# A nanobody against a Microbacterium Mov34/MPN/PAD-1 family protein

The starting design was a nanobody that sat against a helix, a strand edge and the adjoining loops of a Mov34/MPN/PAD-1 family protein from Microbacterium. All structures and effects on binding described here were computed, and none has been checked by experiment.

Target sequence: MSWTVGITQGALTSIRTIIARSDPTLETGGALFGHENALVITSASAPGPNAVHQPGYFLRDLEYTQLAADRAHKVDRSQWIGEWHTHPNGPPEPSPLDLNTYISHLVDLELRFHRFIALIGSPNPRPHLSVWVLAQSPDGIELHRAALALTATDQGSRNQMPPGEATEVQHRS

Starting nanobody: QLQLVESGGGLVQAGGSMRLSCAASRNPATDFMGWHRQAPGKQRELVAKIGPDGTSYADSVKGRFTISRDNTKNTVYLQMNSLKVEDTAVYYCAALSISSFKRYWGQGTQVTVSS

Structure prediction before any mutation:
């Protein structure tokens, strides 16, 4: 009865690259996009230029993240399915603050999550990614630690937008 | 353990208004409180939520229903206006405890909207 979350090589590489380029003493993160029914992550956003990075706190750039969500949806019809962030000075598991945020998303009627994926990066001594699934039931919220596995789908998410998708490519990198 | 008791249901004519109450056995200020409903032959659905992050509503009730809470009385309300026959259902109060991740249910109160 173990849970497995799939991830494309492109999404995994994007997350690792962002972590490698970030201040290792501060939290960083972004959104996860993919397919909720299959529990597969197909792309991940960067934090965005207006994100808040602190040693024990991360808040993603909401406008930037929305643009990333629109682009991901246009590419493969993926949807927002979770978030990722790092704990440079903490354990590789969701904090109480993280859990409150995830639960607020699960119960939000406009977001329509059945499950929410959380991917936490640890700092020591090499980046380690742990993945968690929150699921709703009539009896409450179930929190599951899951295995993270490379999916056997097409190589990588399409991170590059083709010309002609102007409405979904409006972000500054 | 959290106990929830609903009241305020009954028969109302279409276009009318009704207010449901949900009394909690302790202060629910840090919980996610919600009203769910189950119409005959349908699955139970969440229609309104209030929590530390604010409120949200199902599309089918937005603009007509208002969830609120009175912390001094440990009570959550659902004000239902412009009622329609399709609002007929058993309405359940629910609380999701952030600390235990458990959801607690009331016994339900029948709301019947007649044309």
């Amino acid at each position: 009865m173990s849970w497995t979350v799939g991830i494309t090589q492109g999404a995994l590489t994007s997350i690792r690259t962002i972590i490698a380029r970030s201040d290792p003493t501060l939290e960083t993160g972004g959104a996860l996009f993919g397919h909720e029914n299959a529990l597969v992550i197909t792309s991940a956003s960067a934090p965005g230029p207006n994100a808040v990075h602190q040693p024990g706190y991360f808040l993603r750039d909401l406008e930037y993240t929305q643009l990333a969500a629109d682009r991901a949806h246009k590419v493969d019809r993926s949807q927002w399915i979770g978030e990722w962030h790092t704990h440079p000075n903490g354990p590789p598991e969701p904090s109480p603050l993280d859990l409150n945020t995830y639960i607020s998303h699960l119960v939000d009627l406009e977001l329509r999550f059945h499950r929410f994926i959380a991917l936490i990066g640890s700092p020591n001594p090499r980046p380690h990614l742990s993945v968690w699934v929150l699921a709703q039931s009539p009896d409450g919220i179930e929190l599951h630690r899951a295995a993270l596995a490379l999916t056997a789908t097409d190589q990588g998410s399409r991170n590059q937008m083709p010309p002609g998708e102007a409405t979904e490519v409006q972000h500054r990198s | 353990q959290l106990q929830l008791v609903e009241s305020g249901g009954g028969l109302v004519q279409a276009g009318g208004s009704m207010r449901l109450s949900c009394a909690a056995s302790r202060n629910p200020a840090t919980d996610f409180m919600g009203w769910h409903r189950q119409a005959p032959g349908k699955q139970r659905e969440l229609v309104a939520k209030i929590g530390p992050d604010g409120t949200s509503y199902a599309d089918s009730v937005k603009g007509r229903f208002t969830i609120s809470r009175d912390n001094t009385k440990n009570t959550v309300y659902l004000q239902m206006n412009s009622l329609k026959v399709e609002d007929t259902a058993v309405y359940y109060c629910a609380a999701l405890s952030i600390s235990s991740f458990k959801r607690y249910w009331g016994q339900g109160t029948q709301v019947t909207v007649s044309s």

Residues are numbered sequentially along each chain, not by an antibody scheme. The binder's F32, K49 and I98 lay on the target helix, along the stretch from N100 to V107. In CDR3, F101 and R103 paired their backbones with target I141 and D139. Binder L46, S56, D59 and K62 met the target loop that carries L109, E110 and R112. Each mutant made one change to the incumbent, the best design up to that point, and was compared with it.

## CDR3 between helix and strand

The change I98H put histidine in place of a CDR3 isoleucine that rested against target N100. The mutant was predicted to bind worse. It could not be placed reliably on the target, so its contacts were unknown, but a broad, polar ring may have suited the helix surface less well than an aliphatic group.

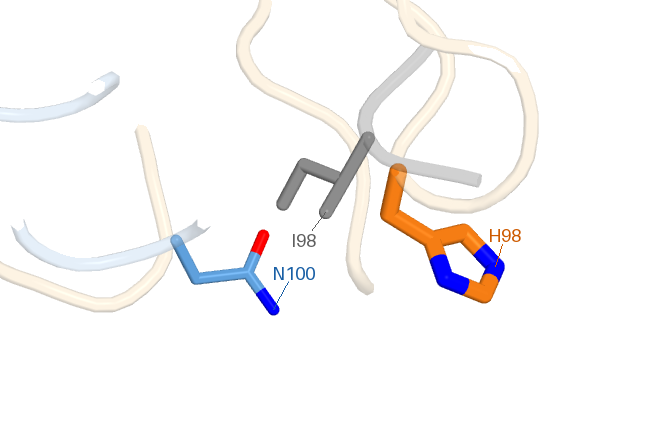
I98H beside target N100, with the old side chain in gray, the new one in orange and the target in blue. These views use one predicted model apiece and draw its polar contacts as dashes; the text goes by what most predictions agree on, which may be fewer bonds.

Binder F101 touched target L99 and I103 on the helix and I141 and L143 on the strand. Replacing it with arginine, F101R, was computed to be strongly unfavorable. No dependable model of the complex emerged. A charged group would probably have shed water on entering this hydrophobic patch without finding a polar partner in return.

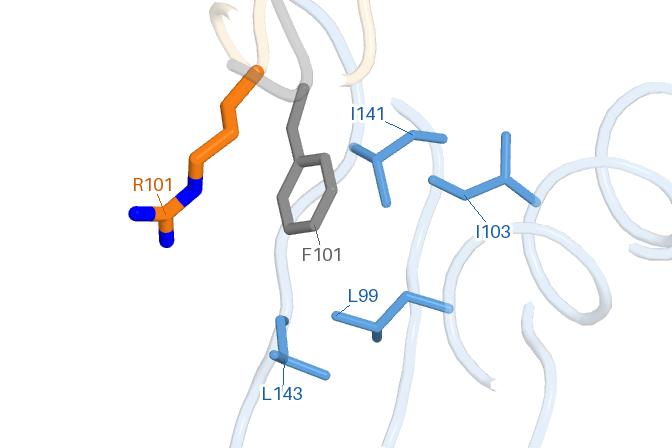
F101R laid onto the earlier design's pose, with target L99, I103, I141 and L143.

F101L exchanged the same ring, lodged between helix and strand, for leucine. Predicted affinity was much higher, and the mutant became the incumbent. Leucine kept the backbone hydrogen bond to target I141 and the packing against I141 and L143, but gave up the helix. Meanwhile binder I98 reached target I103, and binder D53 reached target S104. The smaller residue may have let its neighbors settle closer.

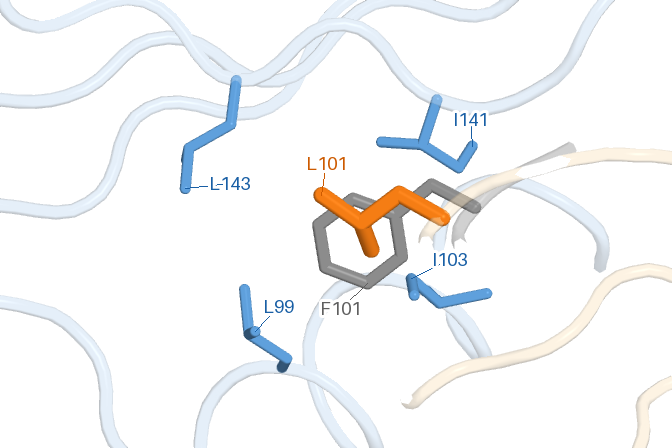
F101L among target L99, I103, I141 and L143.

In L101I, the leucine lying against target I141 and L143 was replaced by its isomer. This mutant was predicted to bind far worse, and its position on the target was uncertain. Since size and hydrophobicity hardly differed, shape was the likely cause: isoleucine branches next to the backbone, which here paired with the target strand.

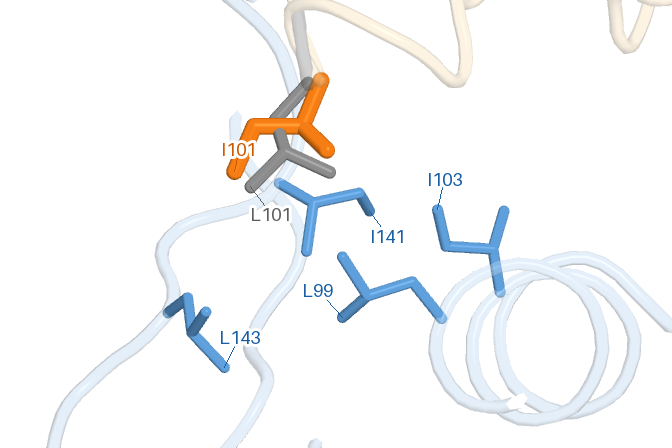
L101I with target L99, I103, I141 and L143.

## The helix and the loop that follows it

In CDR2, S56 formed a hydrogen bond with the backbone of target L109. With S56V, predicted affinity was much lower. The modeling gave no trustworthy arrangement, but valine lacks a hydroxyl, and it may have both crowded the loop and left a backbone group without a partner.

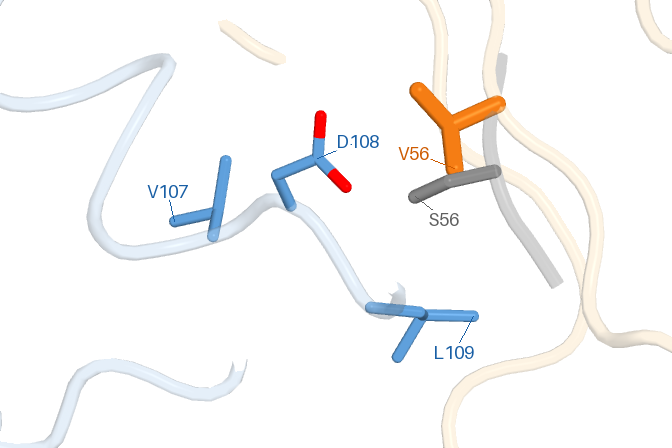
S56V near target V107, D108 and L109.

I98V shortened by one carbon the binder isoleucine that now touched target N100 and I103. The change was computed to be favorable and was carried forward. Valine kept those contacts and added target L99. A more compact hydrophobic group apparently nestled better against the helix, an example of a smaller residue touching more of its partner.

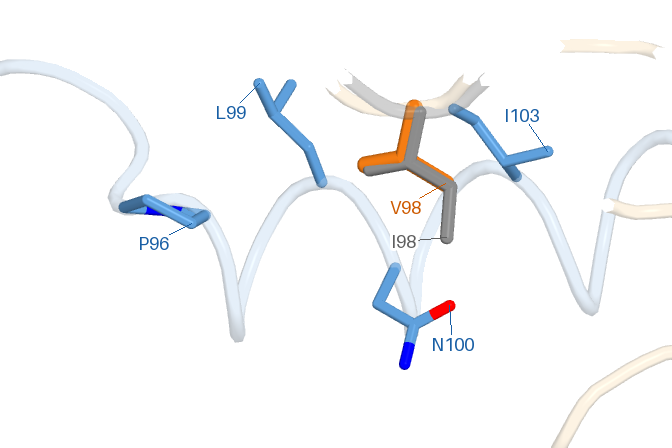
I98V against target P96, L99, N100 and I103.

## The turn before the target strand

Binder R103 hydrogen-bonded to target Q136 and the backbone of S137, lay along P138 and D139, and paired its backbone with D139. The R103Y mutant was predicted to bind much worse. Tyrosine preserved the backbone pairing and leaned on target D139 and G140, but the bonds to Q136 and S137 disappeared. Binder W105 also lost its hydrogen bond to the target P138 backbone, and binder L96 left target G140. A rigid ring presumably could not reproduce arginine's spread of hydrogen-bond donors.

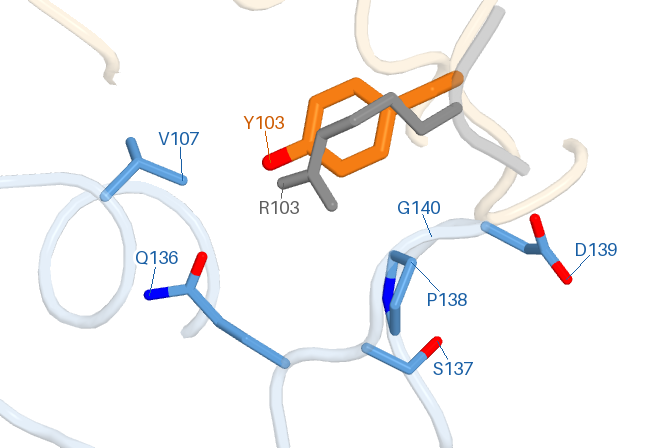
R103Y with target V107 and the segment from Q136 to G140.

R103K kept the positive charge while replacing the guanidinium group of the arginine that reached target Q136 and S137. Predicted affinity was far lower. Of the residue's contacts, only the backbone pairing with target D139 survived, and binder W105 again lost its bond to target P138. Charge alone therefore seemed insufficient at a site that relied on directed hydrogen bonds.

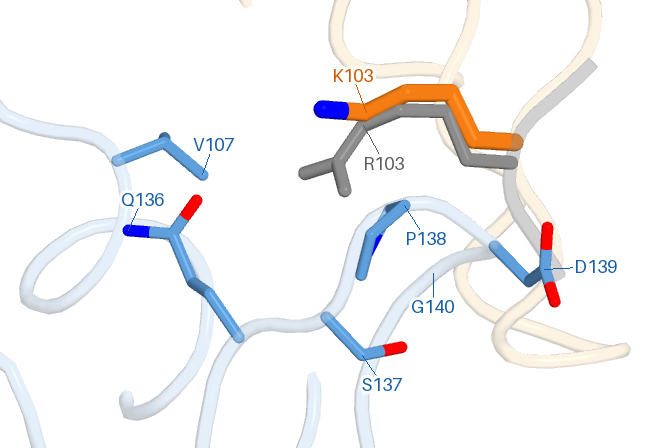
R103K beside target Q136, S137, P138, D139 and G140.

## The helix face and the rim of the interface

P52L replaced a CDR2 proline that only grazed target N100. Predicted affinity was essentially unchanged, and the incumbent stayed. Leucine found no lasting contact with the target, which suggested that this position lay too far out for added hydrophobic surface to count.

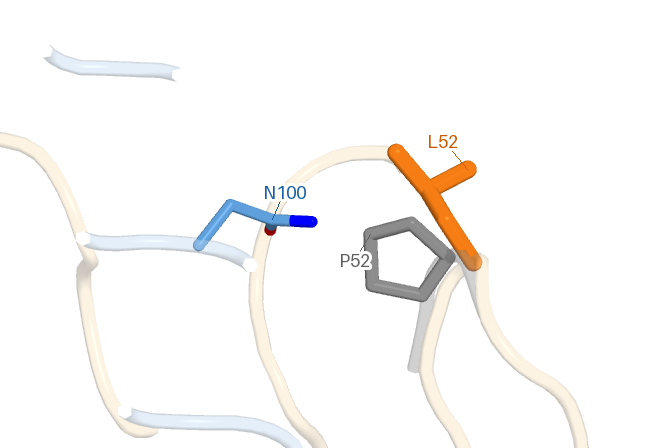
P52L near target N100.

The CDR1 residue F32 spread across target N100, I103, S104 and V107. Exchanging it for leucine, F32L, was computed to be highly unfavorable. Leucine reached only V107, while binder D53 lost touch with target S104 and binder S56 lost its bond to target L109. The broad ring probably covered successive helical turns in a way that a smaller side chain could not.

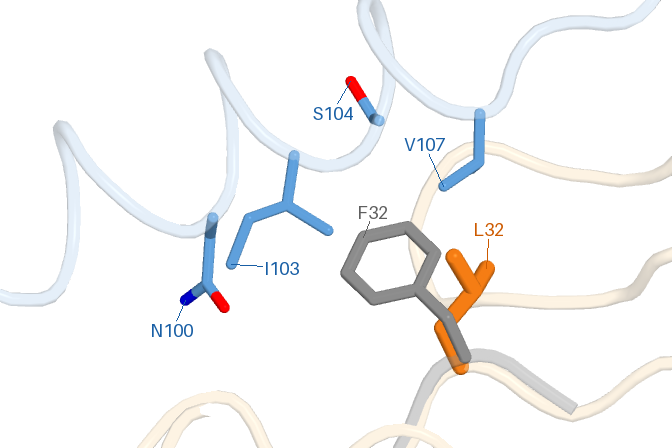
F32L against target N100, I103, S104 and V107.

L96S put serine in place of a CDR3 leucine that bridged target I103 on the helix and G140 and I141 at the start of the strand. The mutant was predicted to bind far worse, and no bound arrangement could be assigned with confidence. A small, polar residue would plausibly have left a gap in the hydrophobic center of the interface.

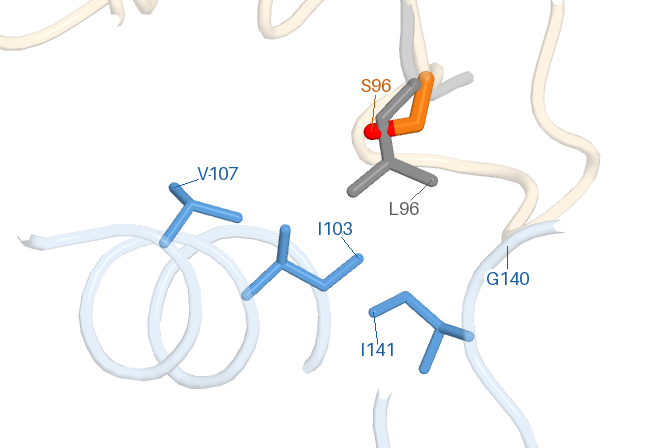
L96S laid onto the earlier design's pose, with target I103, V107, G140 and I141.

Binder K102 made only glancing contact with target D139 and G140. The change K102R was computed to be roughly neutral and was not kept. Arginine brushed the same residues just as lightly. Despite the nearby aspartate, neither side chain formed a salt bridge, which may be why the exchange mattered so little.

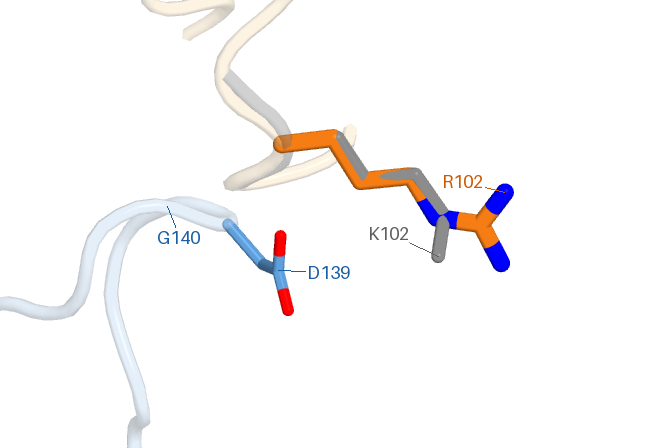
K102R near target D139 and G140.

D53N turned a CDR2 aspartate, which rested on target S104, into its uncharged amide. Predicted affinity was lower. Asparagine merely skimmed target N100 and S104. The looser contact may have contributed, and a carboxylate is generally the stronger acceptor for such polar neighbors, although no lost hydrogen bond was seen.

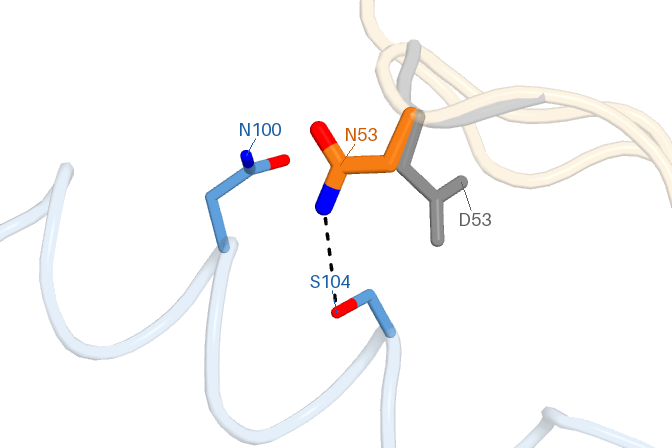
D53N beside target N100 and S104.

Y57I replaced a CDR2 tyrosine that lay at the very edge of contact with target L109. The mutant was predicted to bind worse. Isoleucine touched L109 just as faintly, so the contacts did not explain the difference.

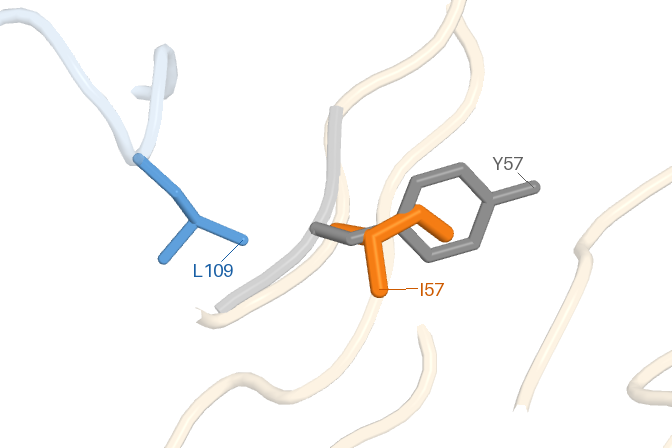
Y57I near target L109.

F32N substituted a small amide for the binder ring that covered target N100, I103, S104 and V107. Predicted affinity was much lower. Like leucine, asparagine retained only V107. Binder D53 traded its packing on target S104 for a hydrogen bond, which evidently did not compensate. The similar results with polar and nonpolar replacements pointed to the ring's breadth as the important property.

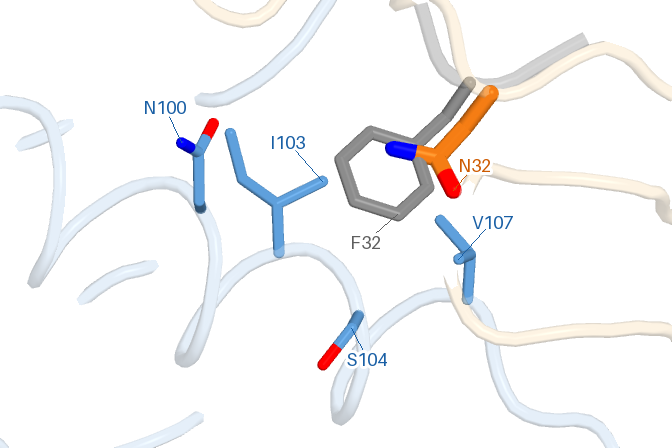
F32N with target N100, I103, S104 and V107.

In CDR2, K49 leaned on target V107. The K49I mutant was predicted to bind better and became the incumbent. Isoleucine kept the contact with V107. Elsewhere, binder S56 gained a hydrogen bond to target D108 and binder R103 came against target G140, while binder D53 no longer packed against target S104. Lysine had probably served mainly as a hydrocarbon chain, and isoleucine could offer similar surface without holding a charge beside a nonpolar residue.

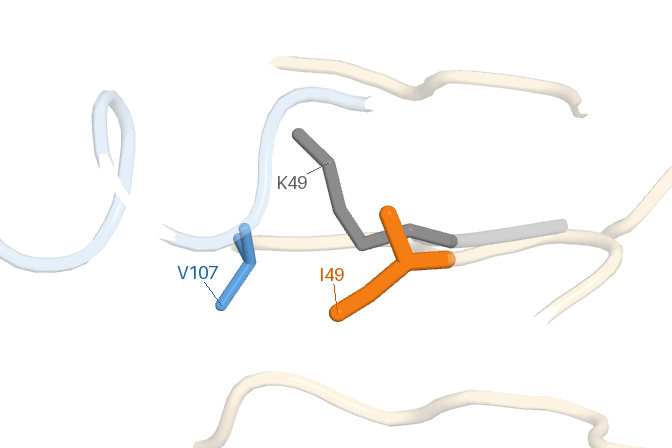
K49I against target V107.

## CDR3 along the strand edge

L101V shortened the binder leucine that lay against target I141 and L143. The change was computed to be unfavorable. Valine held the backbone bond and packing with I141 but fell short of L143. Binder V98 picked up contact with target N100, and binder S56 lost its bond to target D108. Together with the isoleucine result, this suggested that the site preferred a side chain branching farther from the backbone.

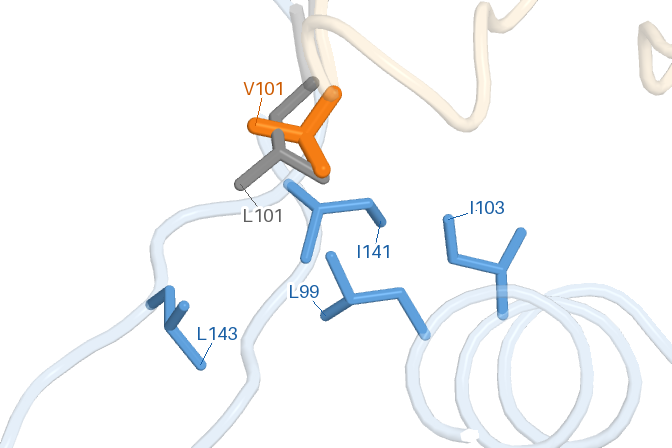
L101V among target L99, I103, I141 and L143.

R103N placed a short amide where the binder's arginine ran along the target from Q136 to G140. Predicted affinity was lower. Asparagine kept the backbone pairing with target D139, rested on D139 and G140, and made a hydrogen bond to the backbone of P138. Like tyrosine and lysine, however, it made no bond to Q136 or S137, and that loss probably outweighed the new interaction.

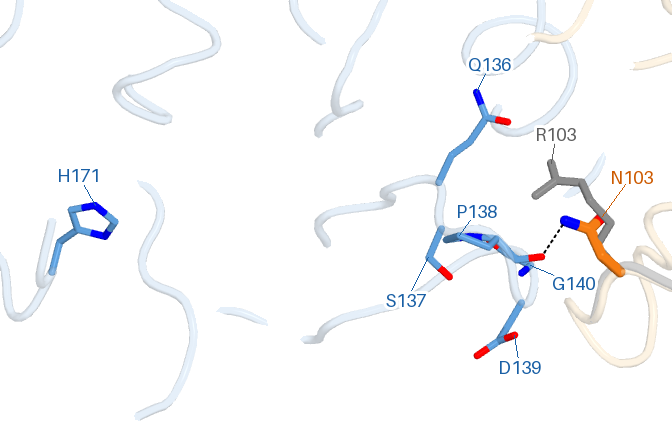
R103N with target H171 and the segment from Q136 to G140.

## The interface as a whole

The best design of the series carried K49I, I98V and F101L. It was predicted to bind far better than the starting nanobody, and its interface was modeled with confidence.

Final nanobody: QLQLVESGGGLVQAGGSMRLSCAASRNPATDFMGWHRQAPGKQRELVAIIGPDGTSYADSVKGRFTISRDNTKNTVYLQMNSLKVEDTAVYYCAALSVSSLKRYWGQGTQVTVSS

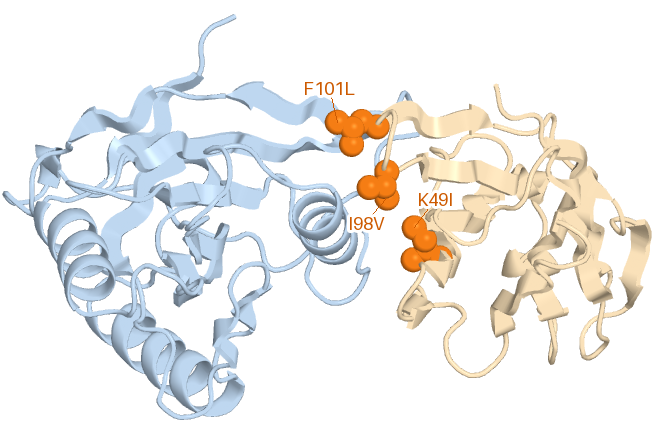
The final complex, with the target in pale blue, the binder in pale orange and the side chains changed by K49I, I98V and F101L as orange spheres.

On this target, the predictions favored a hydrophobic center with closely matched shapes. The binder did best with a broad aromatic ring at position 32 across the helix, leucine at 96 against target G140 and I141, a compact valine at 98 against target L99 and I103, and isoleucine at 49 on target V107. At position 101, facing target I141 and L143, leucine was preferred to bulkier, charged or beta-branched residues.

Around that center, the predictions favored specific polar partners: arginine at binder position 103 for target Q136 and the S137 backbone, and serine at 56 for target D108 and the L109 backbone. Aspartate at 53, which in the final model hydrogen-bonded to target N100, was preferred to its amide, and tyrosine at 57 to isoleucine. The final model also retained the CDR3 backbone pairing and the framework contacts, with binder L46 on target L109, binder W105 bonded to target P138, and salt bridges from binder D59 and K62 to target R112 and E110, respectively. Those framework residues were never varied.

Binder positions 52 and 102 tolerated the changes tried. Elsewhere, the predictions argued against putting polar or charged groups into the hydrophobic center, shrinking the ring at 32, removing the hydroxyl at 56, or treating lysine as a substitute for arginine at 103.